The surface this binder covers is mostly one helix of a Nocardia response regulator, possibly a single domain of that protein. The helix presents methionine, leucine, valine and several alanines, with threonines and acidic residues around this nonpolar strip.

Target sequence: MNTHQLSITRAPQPPIPPSHPAPASRVLVVERHATTAEMALLVLAAAGYDALHAGSGAQALTLTPQWHPDLILLDILLPDLSGIDVCLRLCQTSSAPVMIVTAETEPAIIDLALTAGACDYLPKPFRTADLITRIGTRLGR

Starting minibinder, 77 residues: MLTREERRLLRMKRNAEKLHDLLEDAADIHRYRVREGAVSPRRARRISRRYRRGARRVQQKFDEYFDARDAYLADLA

Co-folded model of the target and the binder:
């Protein structure tokens, strides 16, 4: 019943889209948990984005040059590689902004990710409206 | 005051609830964009399929929690 907390007040697409459809921006979601990723993909699709899932750091590094995302959501808690190392490599090899979305809260670790080139940090759990607004900001919307 | 097992159960429940919240937020966003005329029929069908899949997965997470809770309570008896 807490509708005032929902995304209704800050929907990520505030201006009425023009009648011409622009190509949907591409968001790569790097997330180890399949169900969490499925929900993120649903939220992003509902918000008008094309979203693709990478379940590991290695997959993110493989998919990025193939799919050319416009933005990368990176959870640094990855099953296979250092999330900081993945962040660094993504920032060095792609022009897409990398936004950290993670349950990690240690300030030194977050500082390492930002130093590696991440443009933003959003702690889990997050409000969906905050996620969508931050994505829009980074994509110039 | 909570035991280790009770804390684990609470985390399972909280995780299921977070996933449910995301599902509901997606529905709200989708309804808003449909009202704005911003969603093609093909995209709407894709979102509906994802939503139904997501709803099944959320139910699965609640079922996992309920099963674990029932097993824990049975072990106390």
């Amino acid at each position: 019943m807490n509708t005032h907390q929902l995304s209704i007040t800050r929907a990520p697409q505030p201006p009425i889209p023009p009648s011409h459809p622009a190509p949907a921006s591409r968001v790569l979601v790097v997330e180890r948990h399949a169900t969490t990723a499925e929900m993120a993909l649903l939220v992003l699709a509902a918000a008008g984005y094309d979203a693709l899932h990478a379940g590991s750091g290695a997959q993110a590094l493989t998919l990025t040059p193939q799919w050319h995302p416009d933005l990368i959501l990176l959870d640094i808690l990855l099953p296979d590689l250092s999330g900081i190392d993945v962040c660094l490599r993504l920032c060095q090899t792609s022009s897409a902004p990398v936004m950290i979305v993670t349950a990690e809260t240690e300030p030194a670790i977050i500082d390492l990710a930002l130093t590696a080139g991440a443009c933003d940090y959003l702690p889990k759990p997050f409000r969906t409206a905050d996620l969508i607004t931050r994505i829009g900001t980074r994509l110039g919307r | 005051m909570l035991t280790r097992e009770e804390r684990r159960l609470l985390r399972m429940k909280r995780n299921a609830e977070k996933l449910h919240d995301l599902l509901e937020d997606a529905a709200d966003i989708h309804r808003y964009r449909v009202r704005e005329g911003a969603v093609s029929p093909r995209r709407a069908r894709r979102i509906s399929r994802r939503y139904r899949r997501g709803a099944r997965r959320v139910q699965q997470k609640f079922d996992e929690y309920f099963d674990a809770r029932d097993a824990y309570l049975a072990d106390l008896a």

Two binder helices lie across the target's Met39, Leu42, Val43 and Ala46. All structures, gains, losses and neutral effects described here are computed estimates, not measurements. Each variant makes one swap in the parent sequence, the best design so far, and is compared with it.

## Position 50

Does arginine 50 to glutamine make this design a weaker binder of the target? No, it is predicted to be a stronger one. On the binder's second helix, Arg50 rests against target Leu42, whereas glutamine only grazes target Leu41, Leu42 and Ala45. These lighter contacts do not explain the gain, though removing a charge beside nonpolar residues may help. Gln50 joins the parent sequence.

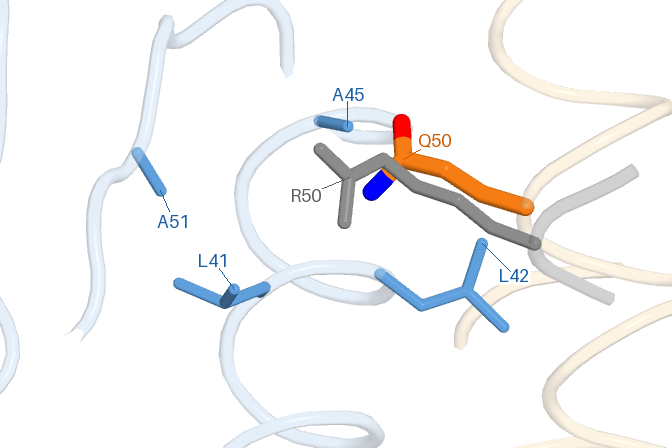
Arginine 50 (gray) to glutamine (orange), with target Leu41, Leu42, Ala45 and Ala51 in blue. Dashes in these pictures mark polar contacts in a single prediction; the discussion ignores those that don't recur across predictions.

## Position 20

Does the histidine 20 to leucine variant weaken or strengthen association with the target? In the model, it does neither. This first-helix position makes no lasting target contact with either side chain, so the added nonpolar surface probably goes unused. His20 stays.

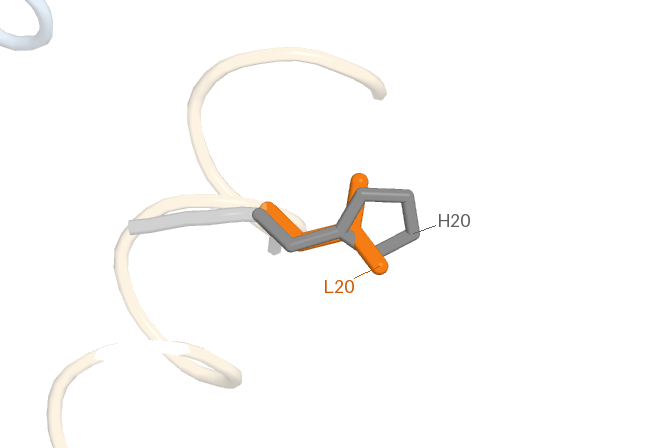
Histidine 20 to leucine, with no target residue close enough to draw.

## Position 23

Is leucine 23 to arginine predicted to strengthen or weaken binding? To weaken it greatly. Leu23, on the binder's first helix, lies against target Met39, and the variant has no reliable bound arrangement. A long, charged side chain is probably a poor partner for methionine. Leu23 is kept.

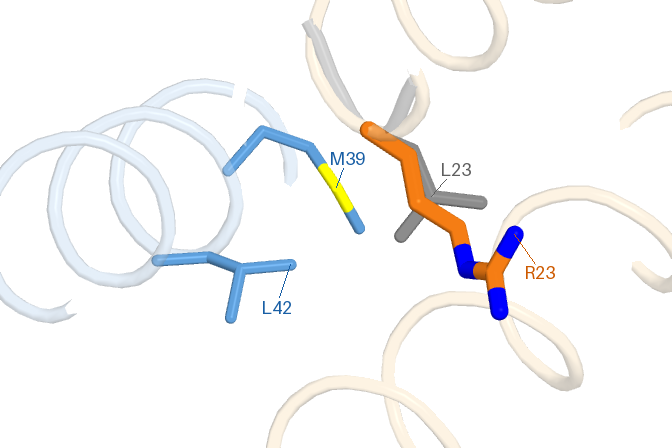
Leucine 23 to arginine, near target Met39 and Leu42.

## Position 54

Is the interaction likely to be reinforced by glycine 54 to tyrosine? No, it is predicted to be badly undermined. Gly54, on the binder's second helix, just brushes target Met39. With tyrosine, the binder's placement becomes uncertain. Having no side chain, glycine may allow a close approach that an aromatic ring blocks. Gly54 remains.

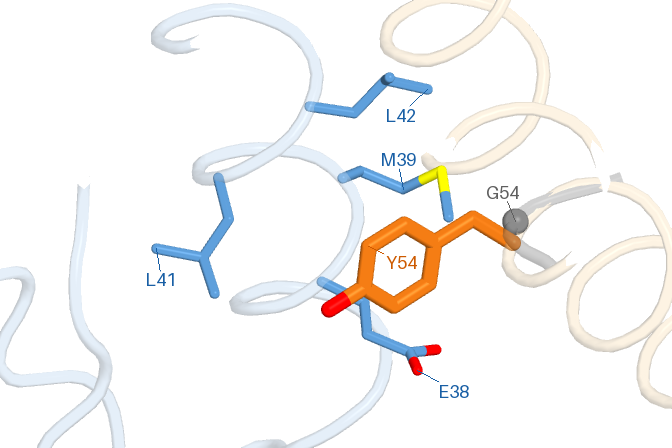
Glycine 54 to tyrosine, laid onto the parent's pose beside target Glu38, Met39, Leu41 and Leu42.

## Position 58

What's the verdict on valine 58 to alanine? Unfavorable, with much weaker predicted binding. From the second helix, binder Val58 presses on target Met39, while the alanine variant yields no dependable complex. Trimming two methyl groups may leave a gap beside the methionine. The swap is dropped.

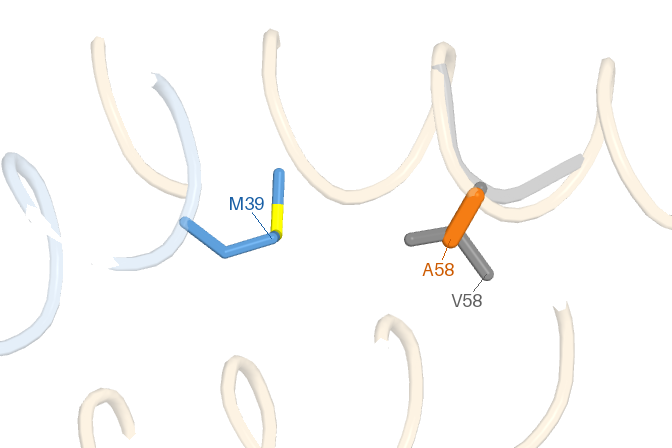
Valine 58 to alanine, superimposed on the parent's pose next to target Met39.

## Position 23 revisited

Should I prioritize leucine 23 to tryptophan when choosing which binders to make? No, computed binding falls steeply. Where leucine sits against target Met39, tryptophan leaves the binder without a convincing placement. Since arginine fares as poorly, size and shape may matter here as well as charge. Leucine stays.

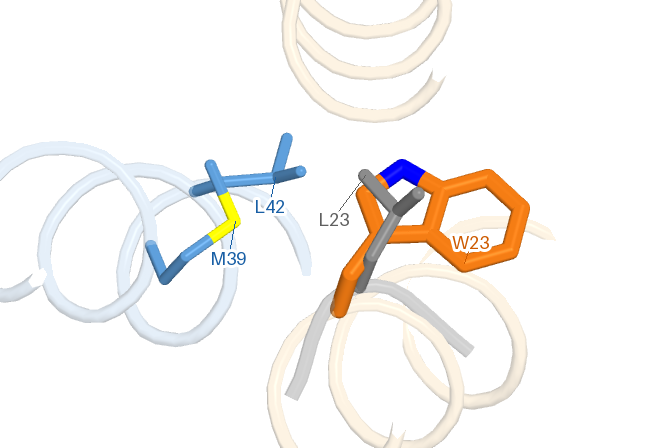
Leucine 23 to tryptophan, laid onto the parent's pose with target Met39 and Leu42.

## Position 57

Does arginine 57 to tryptophan make this a weaker binder? Yes, far weaker by prediction. Arg57, on the binder's second helix, lies along target Glu38 and forms a salt bridge with it. The variant's bound structure is too uncertain to read, but a bulky, neutral ring cannot supply that charge pairing, a plausible reason for the loss. Arg57 is retained.

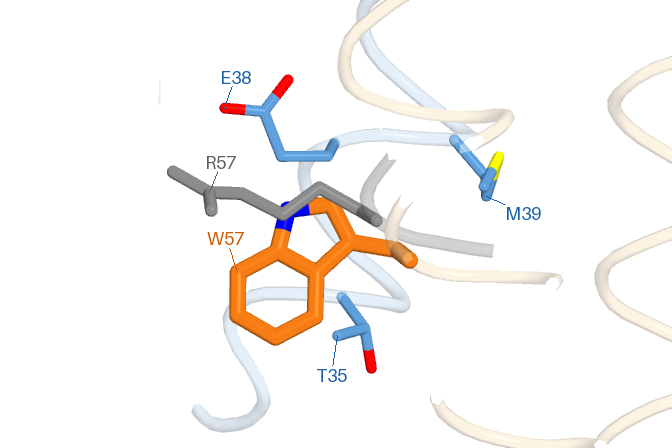
Arginine 57 to tryptophan, near target Thr35, Glu38 and Met39.

## Position 29

Does the isoleucine 29 to tryptophan variant weaken or strengthen the association? It weakens it sharply in the model. Binder Ile29, on the first helix, covers target Ala46 and Ala47; with tryptophan, no trustworthy complex emerges. Small alanines let helices pack closely, perhaps too closely for a double ring. Ile29 stays.

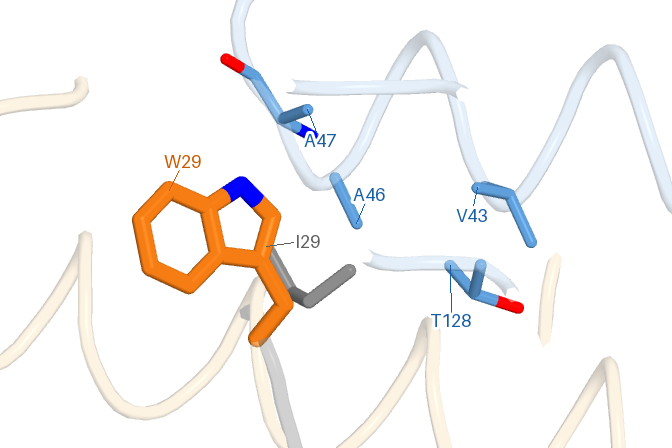
Isoleucine 29 to tryptophan, overlaid on the parent's pose near target Val43, Ala46, Ala47 and Thr128.

## Position 33

Is arginine 33 to lysine predicted to strengthen or weaken binding? To weaken it severely. Arg33, on the binder's first helix, hydrogen-bonds to the backbone of target Ala46 and leans on neighboring Ala47. The lysine variant cannot be placed reliably. Because the charge is unchanged, arginine's reach and flat hydrogen-bonding tip seem to be what counts. Arg33 remains.

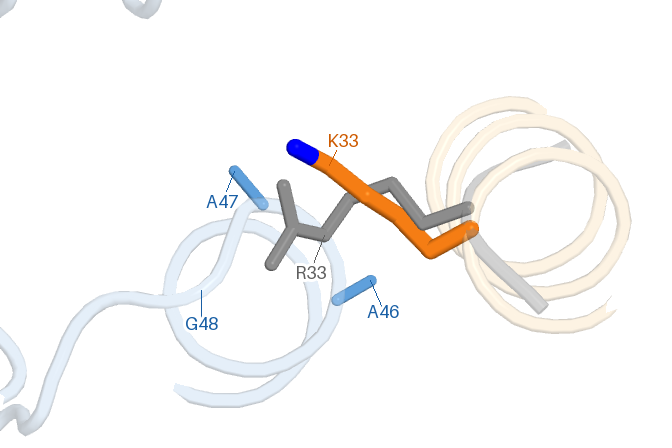
Arginine 33 to lysine, beside target Ala46, Ala47 and Gly48.

## Position 26

Is the interaction likely to be reinforced by alanine 26 to glutamate? No, it is expected to suffer heavily. Binder Ala26 nestles against target Leu42 and Val43 from the first helix, and glutamate leaves the binding arrangement unresolved. Burying a larger, charged group in this nonpolar spot is probably costly. Ala26 is kept.

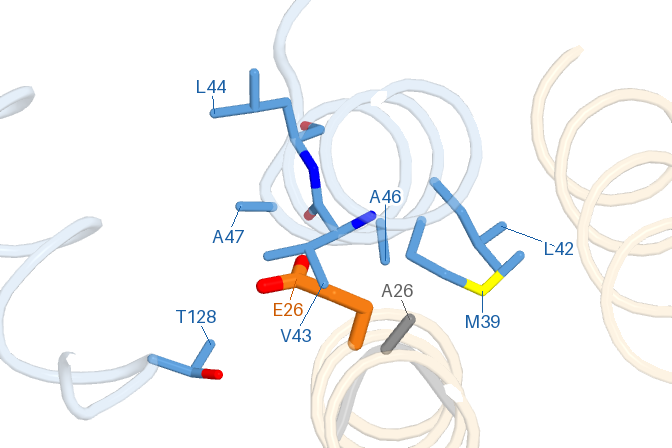
Alanine 26 to glutamate, laid onto the parent's pose among target residues including Met39, Leu42, Val43 and Ala46.

## Position 18

What's the verdict on lysine 18 to tryptophan? Favorable: predicted binding improves greatly. Lys18, on the binder's first helix, has no consistent target contact. Tryptophan reaches target Thr36 and the target loop of Lys124, Pro125 and Phe126, hydrogen-bonding to the Phe126 backbone.

Elsewhere, binder Leu22 trades target Val43 for Phe126, and binder Arg46 loses a salt bridge with target Asp50. The broad ring's hold on the loop appears to outweigh these losses. Trp18 joins Gln50 in the parent sequence.

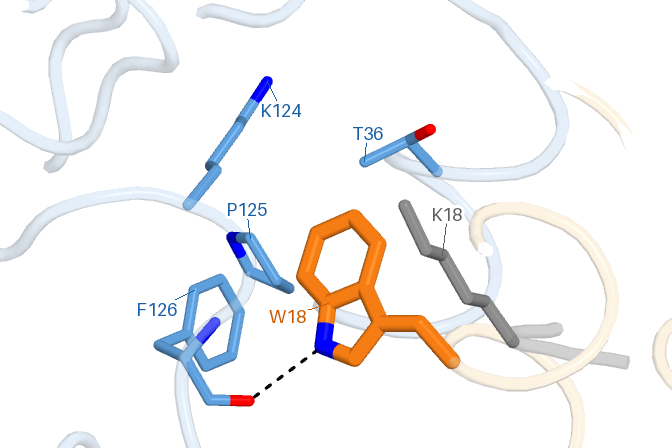
Lysine 18 to tryptophan, with target Thr36, Lys124, Pro125 and Phe126.

## Position 18 revisited

Should I prioritize tryptophan 18 to valine? No, predicted binding drops a long way. Of tryptophan's target partners, valine keeps only Pro125, and the hydrogen bond disappears. Binder Leu22 regains target Val43, while binder Arg53 stops packing against target Glu38. Nonpolar character alone seems insufficient to span this loop, so Trp18 stays.

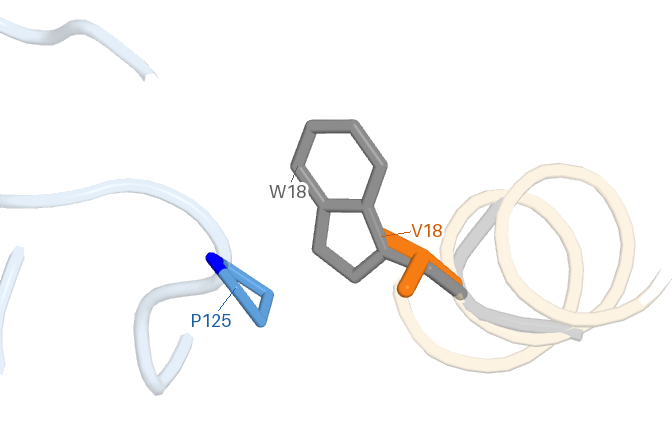
Tryptophan 18 to valine beside target Pro125, with the parent laid onto the variant's pose.

## Position 53

Does arginine 53 to isoleucine make this a weaker binder? No, modelled binding is about the same. Arg53, on the binder's second helix, rests on target Glu38 and forms a salt bridge, whereas isoleucine hardly reaches it. That bridge may be dispensable because binder Arg57 pairs with the same glutamate. The parent sequence is unchanged.

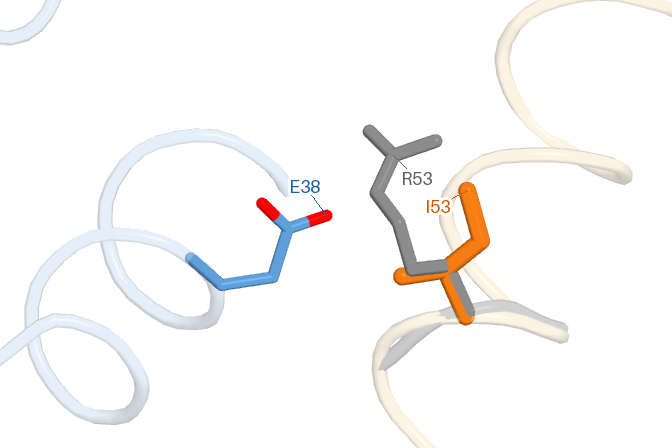
Arginine 53 to isoleucine, next to target Glu38.

## Position 25

Does the aspartate 25 to leucine variant weaken or strengthen the association? It is computed to weaken it greatly. Asp25, on the binder's first helix, touches target Thr128 and hydrogen-bonds to it. Leucine keeps the touch and adds target Val43, but its side chain cannot hydrogen-bond. The polar interaction appears worth more than the extra packing. Asp25 remains.

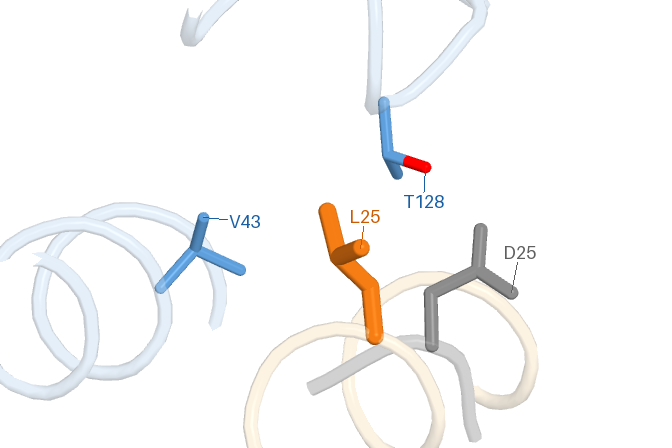
Aspartate 25 to leucine, with target Val43 and Thr128.

## Position 26 revisited

Is alanine 26 to leucine predicted to strengthen or weaken binding? To weaken it by a wide margin. Alanine fits against target Leu42 and Val43, but leucine gives no credible bound structure. With both a charged and a nonpolar replacement faring badly, limited room is the likeliest shared cause. Alanine stays.

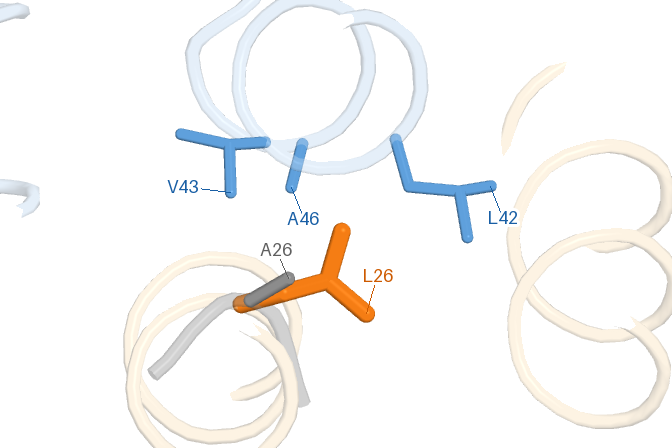
Alanine 26 to leucine, near target Leu42, Val43 and Ala46.

## Position 29 revisited

Is the interaction likely to be reinforced by isoleucine 29 to leucine? No, the prediction leaves it much as it is. Both side chains sit against target Ala46. Set beside the tryptophan result, this suggests that the site tolerates different branching better than added bulk. The parent sequence keeps isoleucine.

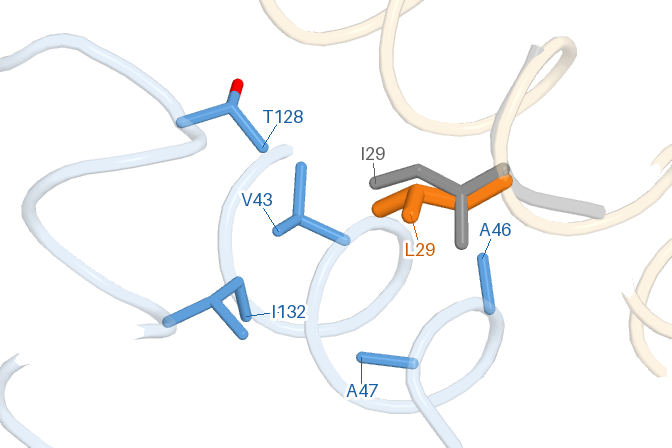
Isoleucine 29 to leucine, with target Val43, Ala46, Ala47, Thr128 and Ile132.

## Position 57 revisited

What's the verdict on arginine 57 to lysine? Neutral, with predicted binding essentially unchanged. Lysine preserves arginine's contact with target Thr35 and its salt bridge to target Glu38, and also lies against that glutamate. Unlike tryptophan, it retains the positive charge this position seems to need. Arginine is carried forward.

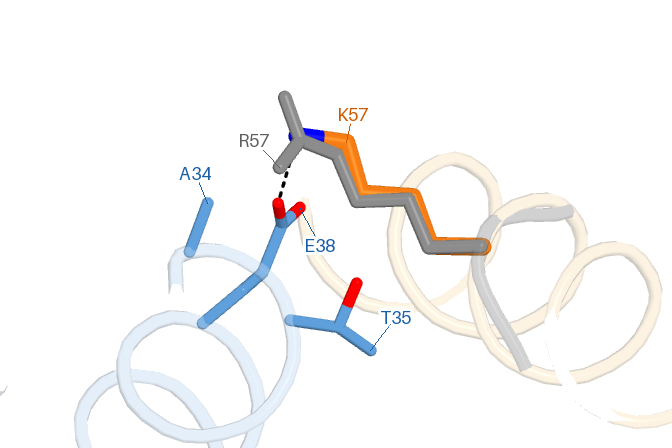
Arginine 57 to lysine, beside target Ala34, Thr35 and Glu38.

## Position 22

Should I prioritize leucine 22 to alanine? No, expected binding falls. From the first helix, binder Leu22 spans target Met39, Phe126 and Thr128; alanine reaches only Met39. Binder Leu19 also loses contact with target Thr35 and Thr36. The larger side chain probably fills the space between the target's helix and loop and steadies nearby packing. Leu22 stays.

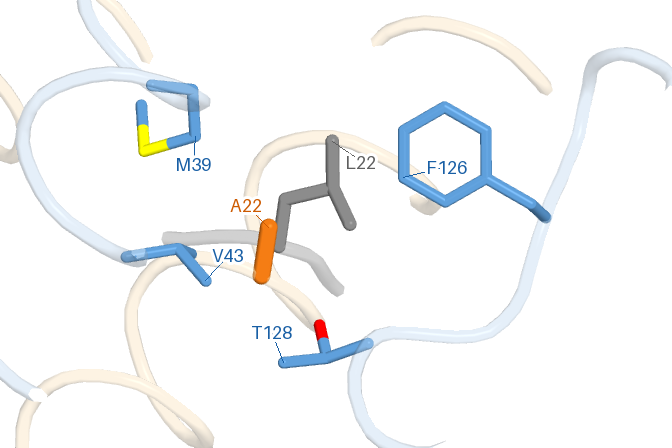
Leucine 22 to alanine, with target Met39, Val43, Phe126 and Thr128.

## What this target wants

The best design combines arginine 50 to glutamine with lysine 18 to tryptophan. It is predicted to bind far better than the starting design, and its interface is modelled with confidence.

Final sequence: MLTREERRLLRMKRNAEWLHDLLEDAADIHRYRVREGAVSPRRARRISRQYRRGARRVQQKFDEYFDARDAYLADLA

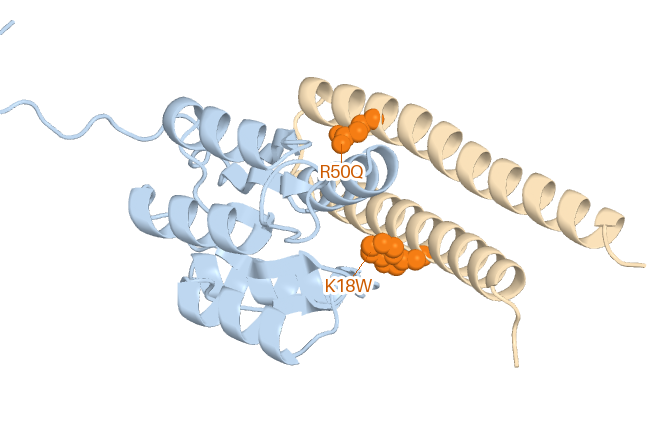
The whole final complex, with the target pale blue, the binder pale orange, and binder Trp18 and Gln50 as orange spheres.

The predictions favor a closely fitted nonpolar center. Binder Leu19, Leu22, Leu23 and Val58 gather around target Met39, isoleucine or leucine at binder position 29 covers target Ala46, and binder positions 26 and 54 do best kept small. Tryptophan at binder position 18 extends the interface onto the target's loop, and glutamine is preferred to arginine at position 50.

Around that center, they favor specific polar partners on the binder: Asp25 for target Thr128, Arg33 for the backbone of target Ala46, and arginine or lysine at 57 for target Glu38. Binder positions 20 and 53 each tolerate the one swap tried.

The binder changes they disfavor are added bulk at 23, 26, 29 or 54, charge at 23 or 26, smaller side chains at 18, 22 or 58, lysine at 33, and nonpolar replacements at 25 or 57.